Designing a helical minibinder against a DUF1942 domain-containing protein

Target sequence: MKTSPLILLLLVLPCISLQAKEPARVLDPIEKSAKHPKGVDLKLMSTDKTYGYSDQNAIKVGSKEEFGGPGAEREYLSSLLDSKGKPITFKRLASGGNSPDGKPLDIYEVTLSDGSKVILWLNMYYPKNKPAKQPAPVGFYKKKS

Starting binder, 63 residues: DEQEKEFLADDIVSAIRSIAKKNPKLLSLFNQHESEIREILKSIDKTVLEKIMEYLKEYKKSQ

A model of the two together, with the target as the first chain:
Amino acid sequence: MKTSPLILLLLVLPCISLQAKEPARVLDPIEKSAKHPKGVDLKLMSTDKTYGYSDQNAIKVGSKEEFGGPGAEREYLSSLLDSKGKPITFKRLASGGNSPDGKPLDIYEVTLSDGSKVILWLNMYYPKNKPAKQPAPVGFYKKKS
Amino acid sequence: DEQEKEFLADDIVSAIRSIAKKNPKLLSLFNQHESEIREILKSIDKTVLEKIMEYLKEYKKSQ
Repeated sequence: MKTSPLILLLLVLPCISLQAKEPARVLDPIEKSAKHPKGVDLKLMSTDKTYGYSDQNAIKVGSKEEFGGPGAEREYLSSLLDSKGKPITFKRLASGGNSPDGKPLDIYEVTLSDGSKVILWLNMYYPKNKPAKQPAPVGFYKKKS
Repeated sequence: DEQEKEFLADDIVSAIRSIAKKNPKLLSLFNQHESEIREILKSIDKTVLEKIMEYLKEYKKSQ
């Protein structure tokens, strides 16, 4: 009895889907010698290239308000400027990933002023982590609150 | 407006997830259907979405 090509394909498809991770784009660090825009908090800039760019190191924010997590995520993202000091836009794509704390993560597509896109990972289950106090990921500035 | 409705749908999705994550079987079911749930919510009138969110807040308080 011959093994059907369809059966072989069905066995491979789930594995490919489950293990197909697109390489995450990580922005280049902002040069320390660059002229920085006004109104940013240079103390709130991460140097860890994995911070926000990996489900293993999601940006942790939250709210003490009932169901306030998504609003905290949007507040955090709205506090970012790109490397040109320009506002970014964002949209929420899905839940996903495997957080070390076992909590669900939110996947955001962030659009830079030049139209290019990056993926950021957020964790909304940290009510004590005020969005204004959390550092920008590599390649972004953080607005002063 | 459409952005406000999209944010409200995202808020409701996250509220449902937070309730569901207390039960592994419910969380698994949510994860399997999240995109469908989000699209359905985006198709619903904003006033109805506001009532759904109010219901979820009341439900959470009653736990």

The site on the target included helical residues P70 and R74, strand residues F90, R92, A94, S95 and D106, and loop residues E66, F67, P104, M124 and Y125. The binder's first helix ran from R74 across to Y125, its second met R92 and S95, and its third lay against E66 and F67. All structures and binding effects described here came from prediction, with nothing measured in a laboratory.

Each variant was made from, and compared with, the baseline, meaning the best design up to that point. Edits always refer to binder residues.

(1) The first variant combined F7Y, D10L and L56S. In helix 1, F7 had rested against the target's R74 and D10 against its R92, while L56 in helix 3 had only grazed target F67. The variant was predicted to bind far worse. No reliable complex emerged, so new contacts could not be assigned. Removing an acid beside an arginine may have contributed.

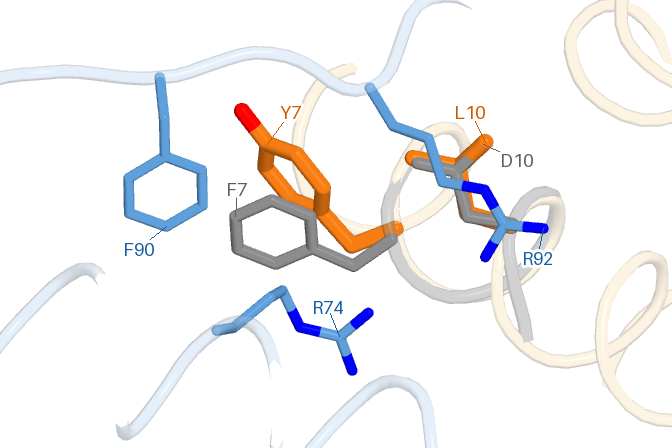
D10L and F7Y overlaid on the baseline pose near R74, F90 and R92, with old side chains gray, new ones orange and target residues blue. Only one of the repeated predictions is pictured each time, with dashes for its possible hydrogen bonds; the text follows the consensus of the predictions, so the two can differ.

(2) D10W, A15V and L56W enlarged the side chain beside target R92, the alanine against target F67 and the leucine that brushed that same ring. Computed binding went down sharply, and the binder's placement was uncertain. The added bulk may have crowded the interface or the binder's own core.

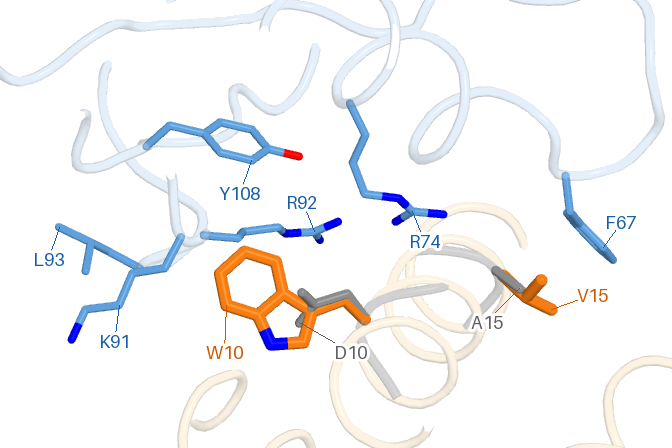
D10W and A15V overlaid on the baseline pose near target F67, R74 and R92.

(3) F7L replaced the ring against target R74, and E34D shortened a helix 2 glutamate that had hydrogen-bonded to the side chain and backbone of target S95. This pair came out far behind in the prediction, with no dependable binding geometry. Aspartate keeps the charge but is one methylene shorter, so it may have failed to reach S95.

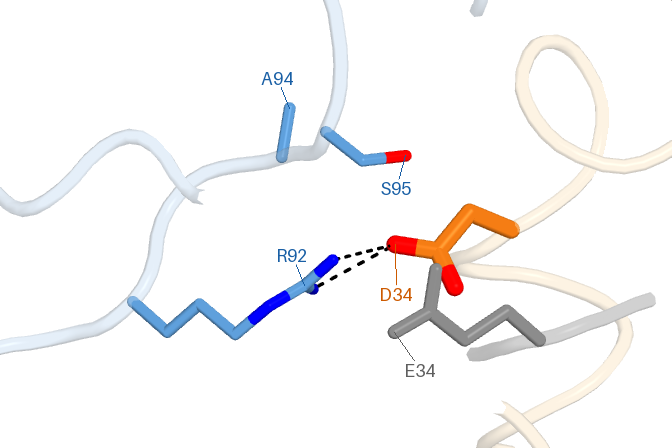
E34D beside target R92, A94 and S95.

(4) Next came R17Y, F30W and K57I. R17 in helix 1 had formed a salt bridge with target D106, hydrogen-bonded to S95 and Y125, and touched P104, all while lying near the like-charged R92. F30 in helix 2 had skimmed target S95, and K57 in helix 3 had leaned on F67. The edits were expected to reduce affinity greatly, and no trustworthy pose was found. Losing the arginine was a plausible cause, since tyrosine cannot supply its charge.

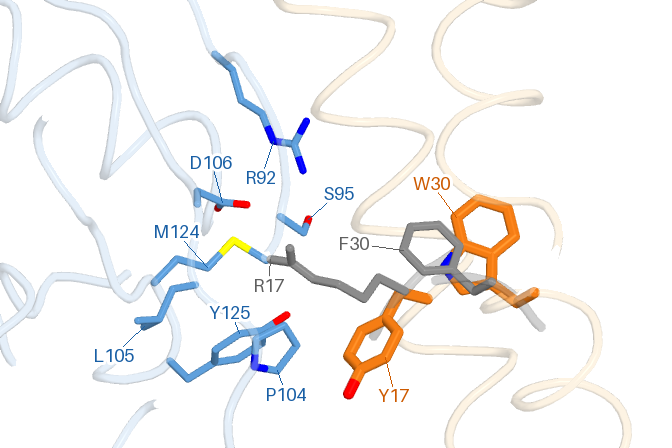
R17Y and F30W with target S95, P104, D106 and Y125.

(5) F30Y and K57V revisited the light contact with target S95 and the lysine against target F67. The variant was predicted to bind worse. Y30 only brushed R92 and S95, and V57 still met F67. Elsewhere, binder E34 gained a salt bridge to R92 and M53 reached F67, but S14 lost its hydrogen bond to R92 and E34 lost its bond to the S95 side chain. Those losses may have outweighed the gains.

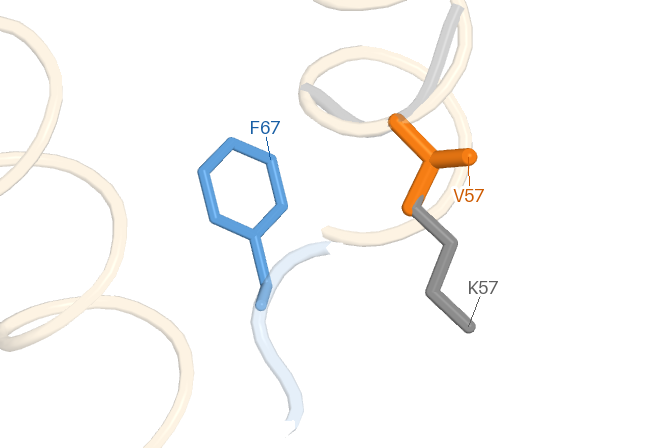
K57V beside target F67, with the baseline binder overlaid on the variant's pose.

(6) D10R, D11L and S14R all fell in helix 1. D10 had lain against target R92, D11 had paired with R74, and S14 had touched P70 and M124 while hydrogen-bonding to R92. The set was predicted to diminish binding severely, leaving the interface unresolved. Removing acids and adding arginines opposite the target's own arginines probably created repulsion.

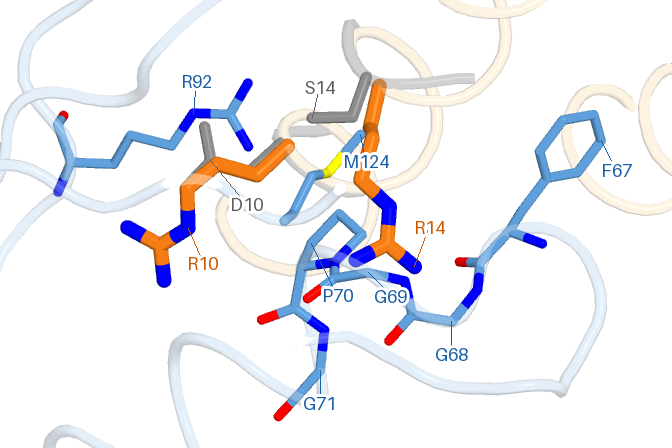
S14R and D10R overlaid on the baseline pose near target P70, R92 and M124.

(7) F7L was paired with K57E, altering the contacts with target R74 and F67, respectively. Computed binding fell steeply, and the model could not place the binder with confidence. A glutamate near target E66 might have been repelled, but F7L was never tried alone and could have shared the responsibility.

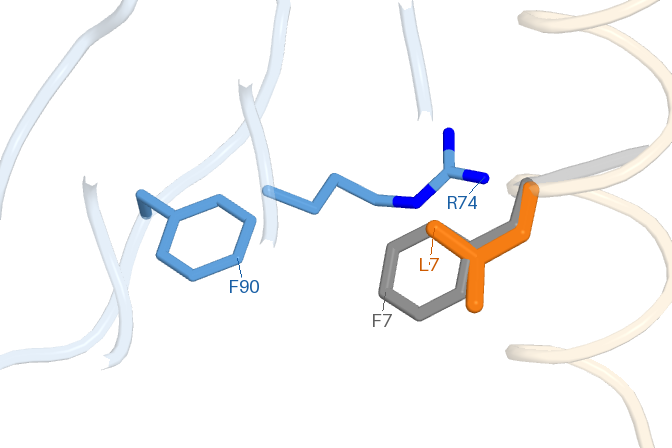
F7L overlaid on the baseline pose near target R74 and F90.

(8) F7Y, R17F and R38D changed the ring against target R74, the arginine linking S95, D106 and Y125, and a helix 2 arginine hydrogen-bonded to the backbone of target R92. The variant came out far behind in the prediction. The binder shifted: Y7 touched R74 and F90, F17 retained only P104, and D38 hardly reached R92. Binder S14 let go of R92 and M124, and S18 of Y125. New contacts from E34 to R92 and M53 to F67 apparently could not replace the polar network around R17.

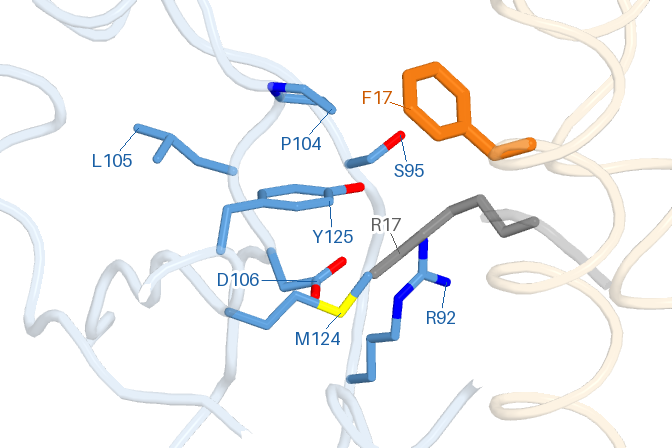
R17F among target S95, P104, D106 and Y125.

(9) S18D, E58V and K61R came together. S18 in helix 1 had hydrogen-bonded to target Y125, whereas E58 and K61 in helix 3 had made no lasting target contact. The edits were predicted to boost binding, and all were carried into a new baseline. D18 kept the hydrogen bond and also pressed against Y125, R61 formed a salt bridge with target E66, and V58 stayed out of contact. Binder K57 now touched E66, while I19 left F67. A closer fit at Y125 and the added charge pair were likely reasons, though neither was tested separately.

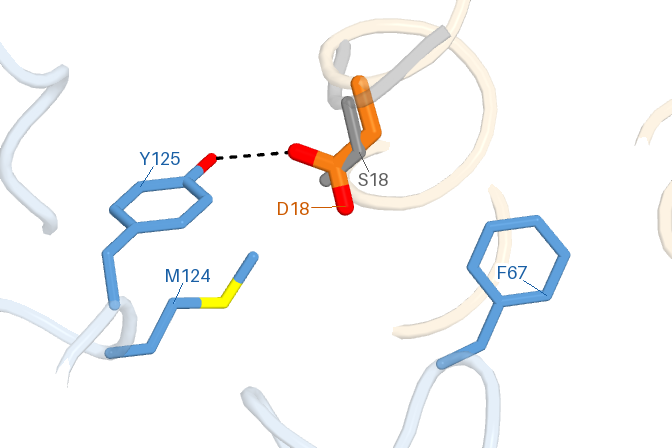
S18D near target F67, M124 and Y125.

(10) S14L replaced the serine that touched target P70 and M124 and hydrogen-bonded to R92. R38K accompanied it, changing an arginine that in this baseline lay close to the like-charged R92. Computed binding went up, and both edits joined the baseline. L14 gave up the hydrogen bond but nestled among P70, R92, D106 and M124, while K38 only grazed R92. Binder D10 and E34 gained salt bridges to R92, and K21 gained contact with Y125. Leucine probably filled a partly nonpolar hollow better than serine, and reduced repulsion at position 38 may have helped as well.

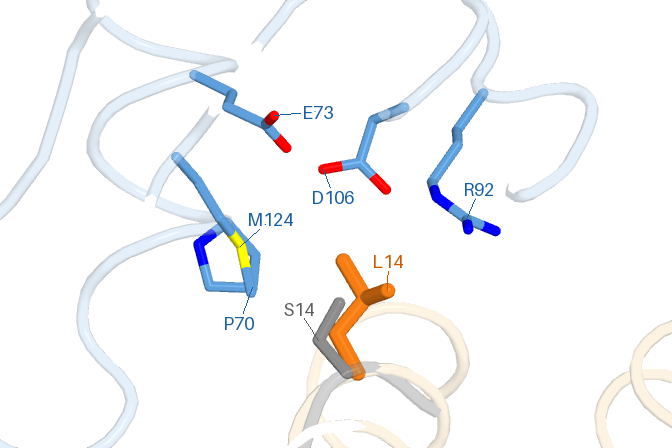
S14L among target P70, R92, D106 and M124.

(11) N31H changed a helix 2 residue with no persistent target contact, and M53F changed a helix 3 methionine lying against target F67. Predicted binding was essentially unchanged, so neither edit was kept. H31 brushed S95, and F53 took over the contact with F67. An aromatic partner for that ring seemed to offer little beyond what methionine provided.

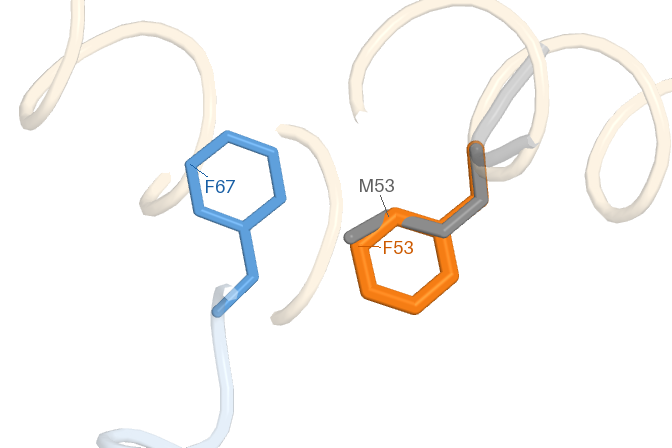
M53F beside target F67.

(12) M53F, at the same F67 contact, was now combined with F7N, which replaced a ring resting on target R74 and F90. The variant came out about level in the prediction, and the baseline stood. N7 touched R74 but not F90, F53 met F67, and binder D18 lost its hydrogen bond to Y125. A ring at position 7 therefore appeared dispensable in this background, suggesting caution in blaming that position for earlier losses.

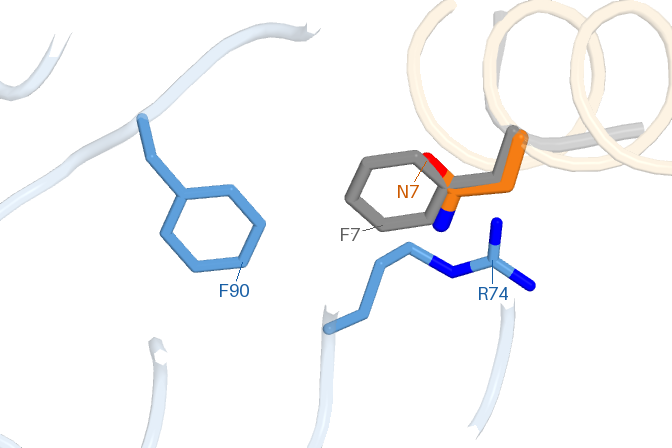
F7N near target R74 and F90.

(13) F30I and E34N both lay in helix 2. F30 had just reached target S95, while E34 had paired with R92, touched A94 and hydrogen-bonded to S95. The variant was predicted to bind much worse. I30 made no stable contact, and N34 hydrogen-bonded to R92 and the backbone of L93, abandoning S95. Binder D18 also lost its hydrogen bond to Y125, and K21 its contact there. A shorter, neutral side chain probably could not tie R92 and S95 together as glutamate had.

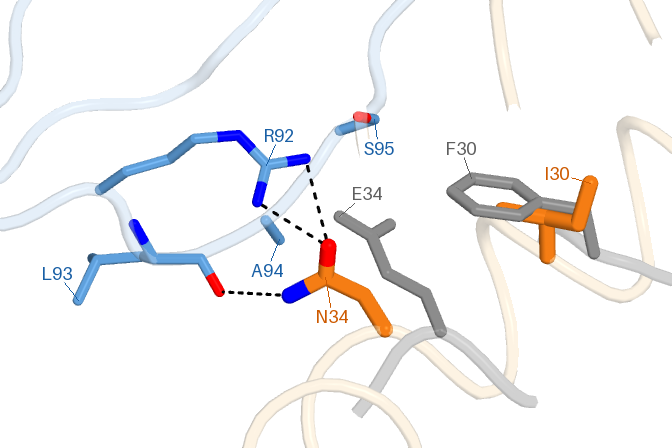
E34N and F30I near target R92, L93, A94 and S95.

(14) L14K and E34L changed the leucine seated among target P70, R92, D106 and M124, and the glutamate spanning R92 and S95. They were expected to reduce affinity drastically, and no credible complex was obtained. Target R92 would have gained a positive neighbor while losing a negative partner, which could explain the result.

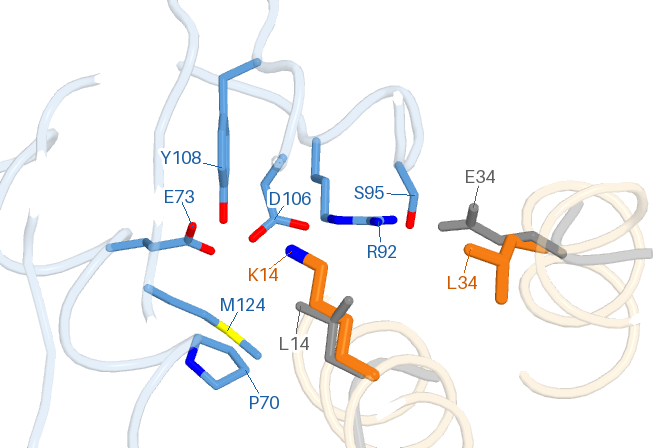
L14K and E34L overlaid on the baseline pose near target P70, R92, S95 and M124.

(15) R17K and D18K put lysines side by side in helix 1. R17 had engaged target S95, P104, D106 and Y125, and D18 had touched F67 and hydrogen-bonded to Y125. Computed binding dropped a long way. In a shifted pose, K17 still bonded to S95 and sat near R92, but lost P104, D106 and Y125. K18 kept F67 and traded Y125 for a salt bridge with E66. Binder K21 also left Y125, and E34 left A94 and the S95 backbone. Positive charge alone seemed insufficient at position 17, perhaps because arginine's broad guanidinium group can serve several partners at once.

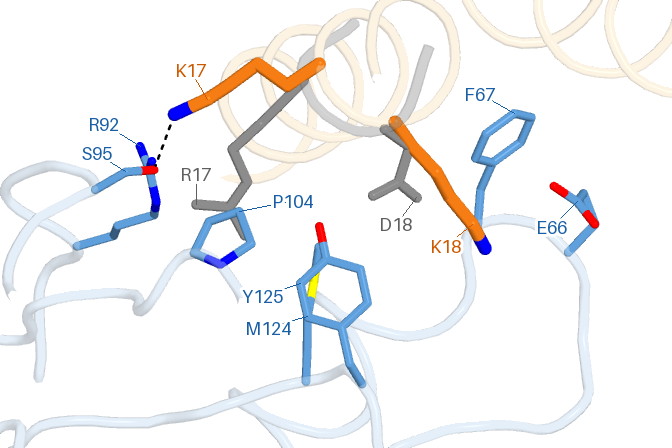
R17K and D18K near target E66, F67, S95 and Y125.

(16) L14E changed the leucine between target P70, R92, D106 and M124. With it came K60Y and R61W in helix 3, where K60 had lain against target E66 and F67, and R61 had formed a salt bridge with E66. The variant came out far behind in the prediction, without a settled pose. Burying an acid beside D106 and stripping positive charge from around E66 were both plausible causes.

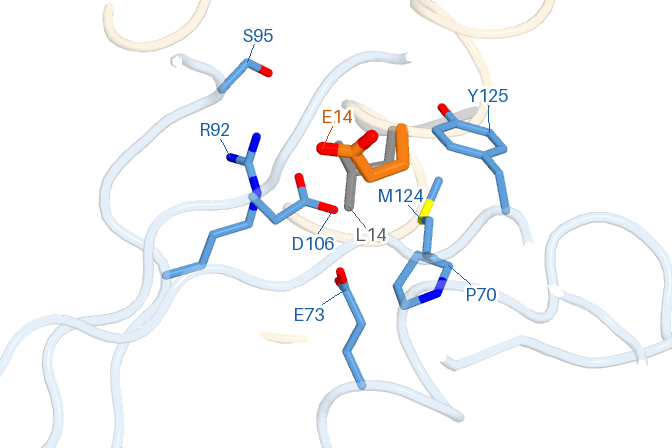
L14E overlaid on the baseline pose near target P70, R92, D106 and M124.

The best design overall was variant 10, carrying S14L, S18D, R38K, E58V and K61R. It was predicted to bind better than the starting binder, and its interface was modelled with confidence.

Final sequence: DEQEKEFLADDIVLAIRDIAKKNPKLLSLFNQHESEIKEILKSIDKTVLEKIMEYLKVYKRSQ

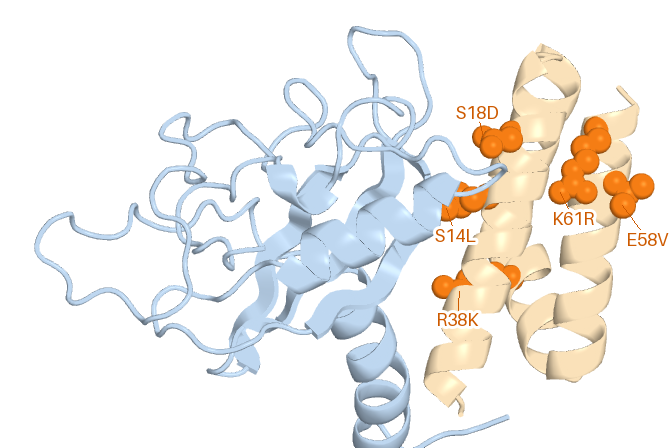
The final complex, with the target pale blue, the binder pale orange and side chains that differ from the start as orange spheres.

Since edits always came in groups, the needs of individual positions remained inferences. At the center of the site, the predictions favored a nonpolar leucine at binder position 14 against target P70 and M124, an arginine at 17 linking S95, D106 and Y125, and a full-length glutamate at 34 spanning R92 and S95. Around these, they favored acids at binder positions 10 and 11 facing target R92 and R74, with D18 and K21 meeting Y125. At the other edge, target F67 was covered by binder A15, M53, K57 and K60, and E66 was paired with an arginine at 61. Positions 7, 31 and 53 tolerated some change without predicted gain. The predictions argued against a charge at 14, any tested replacement of R17 or E34, and the removal of acids facing the target's arginines or of basic residues around its E66.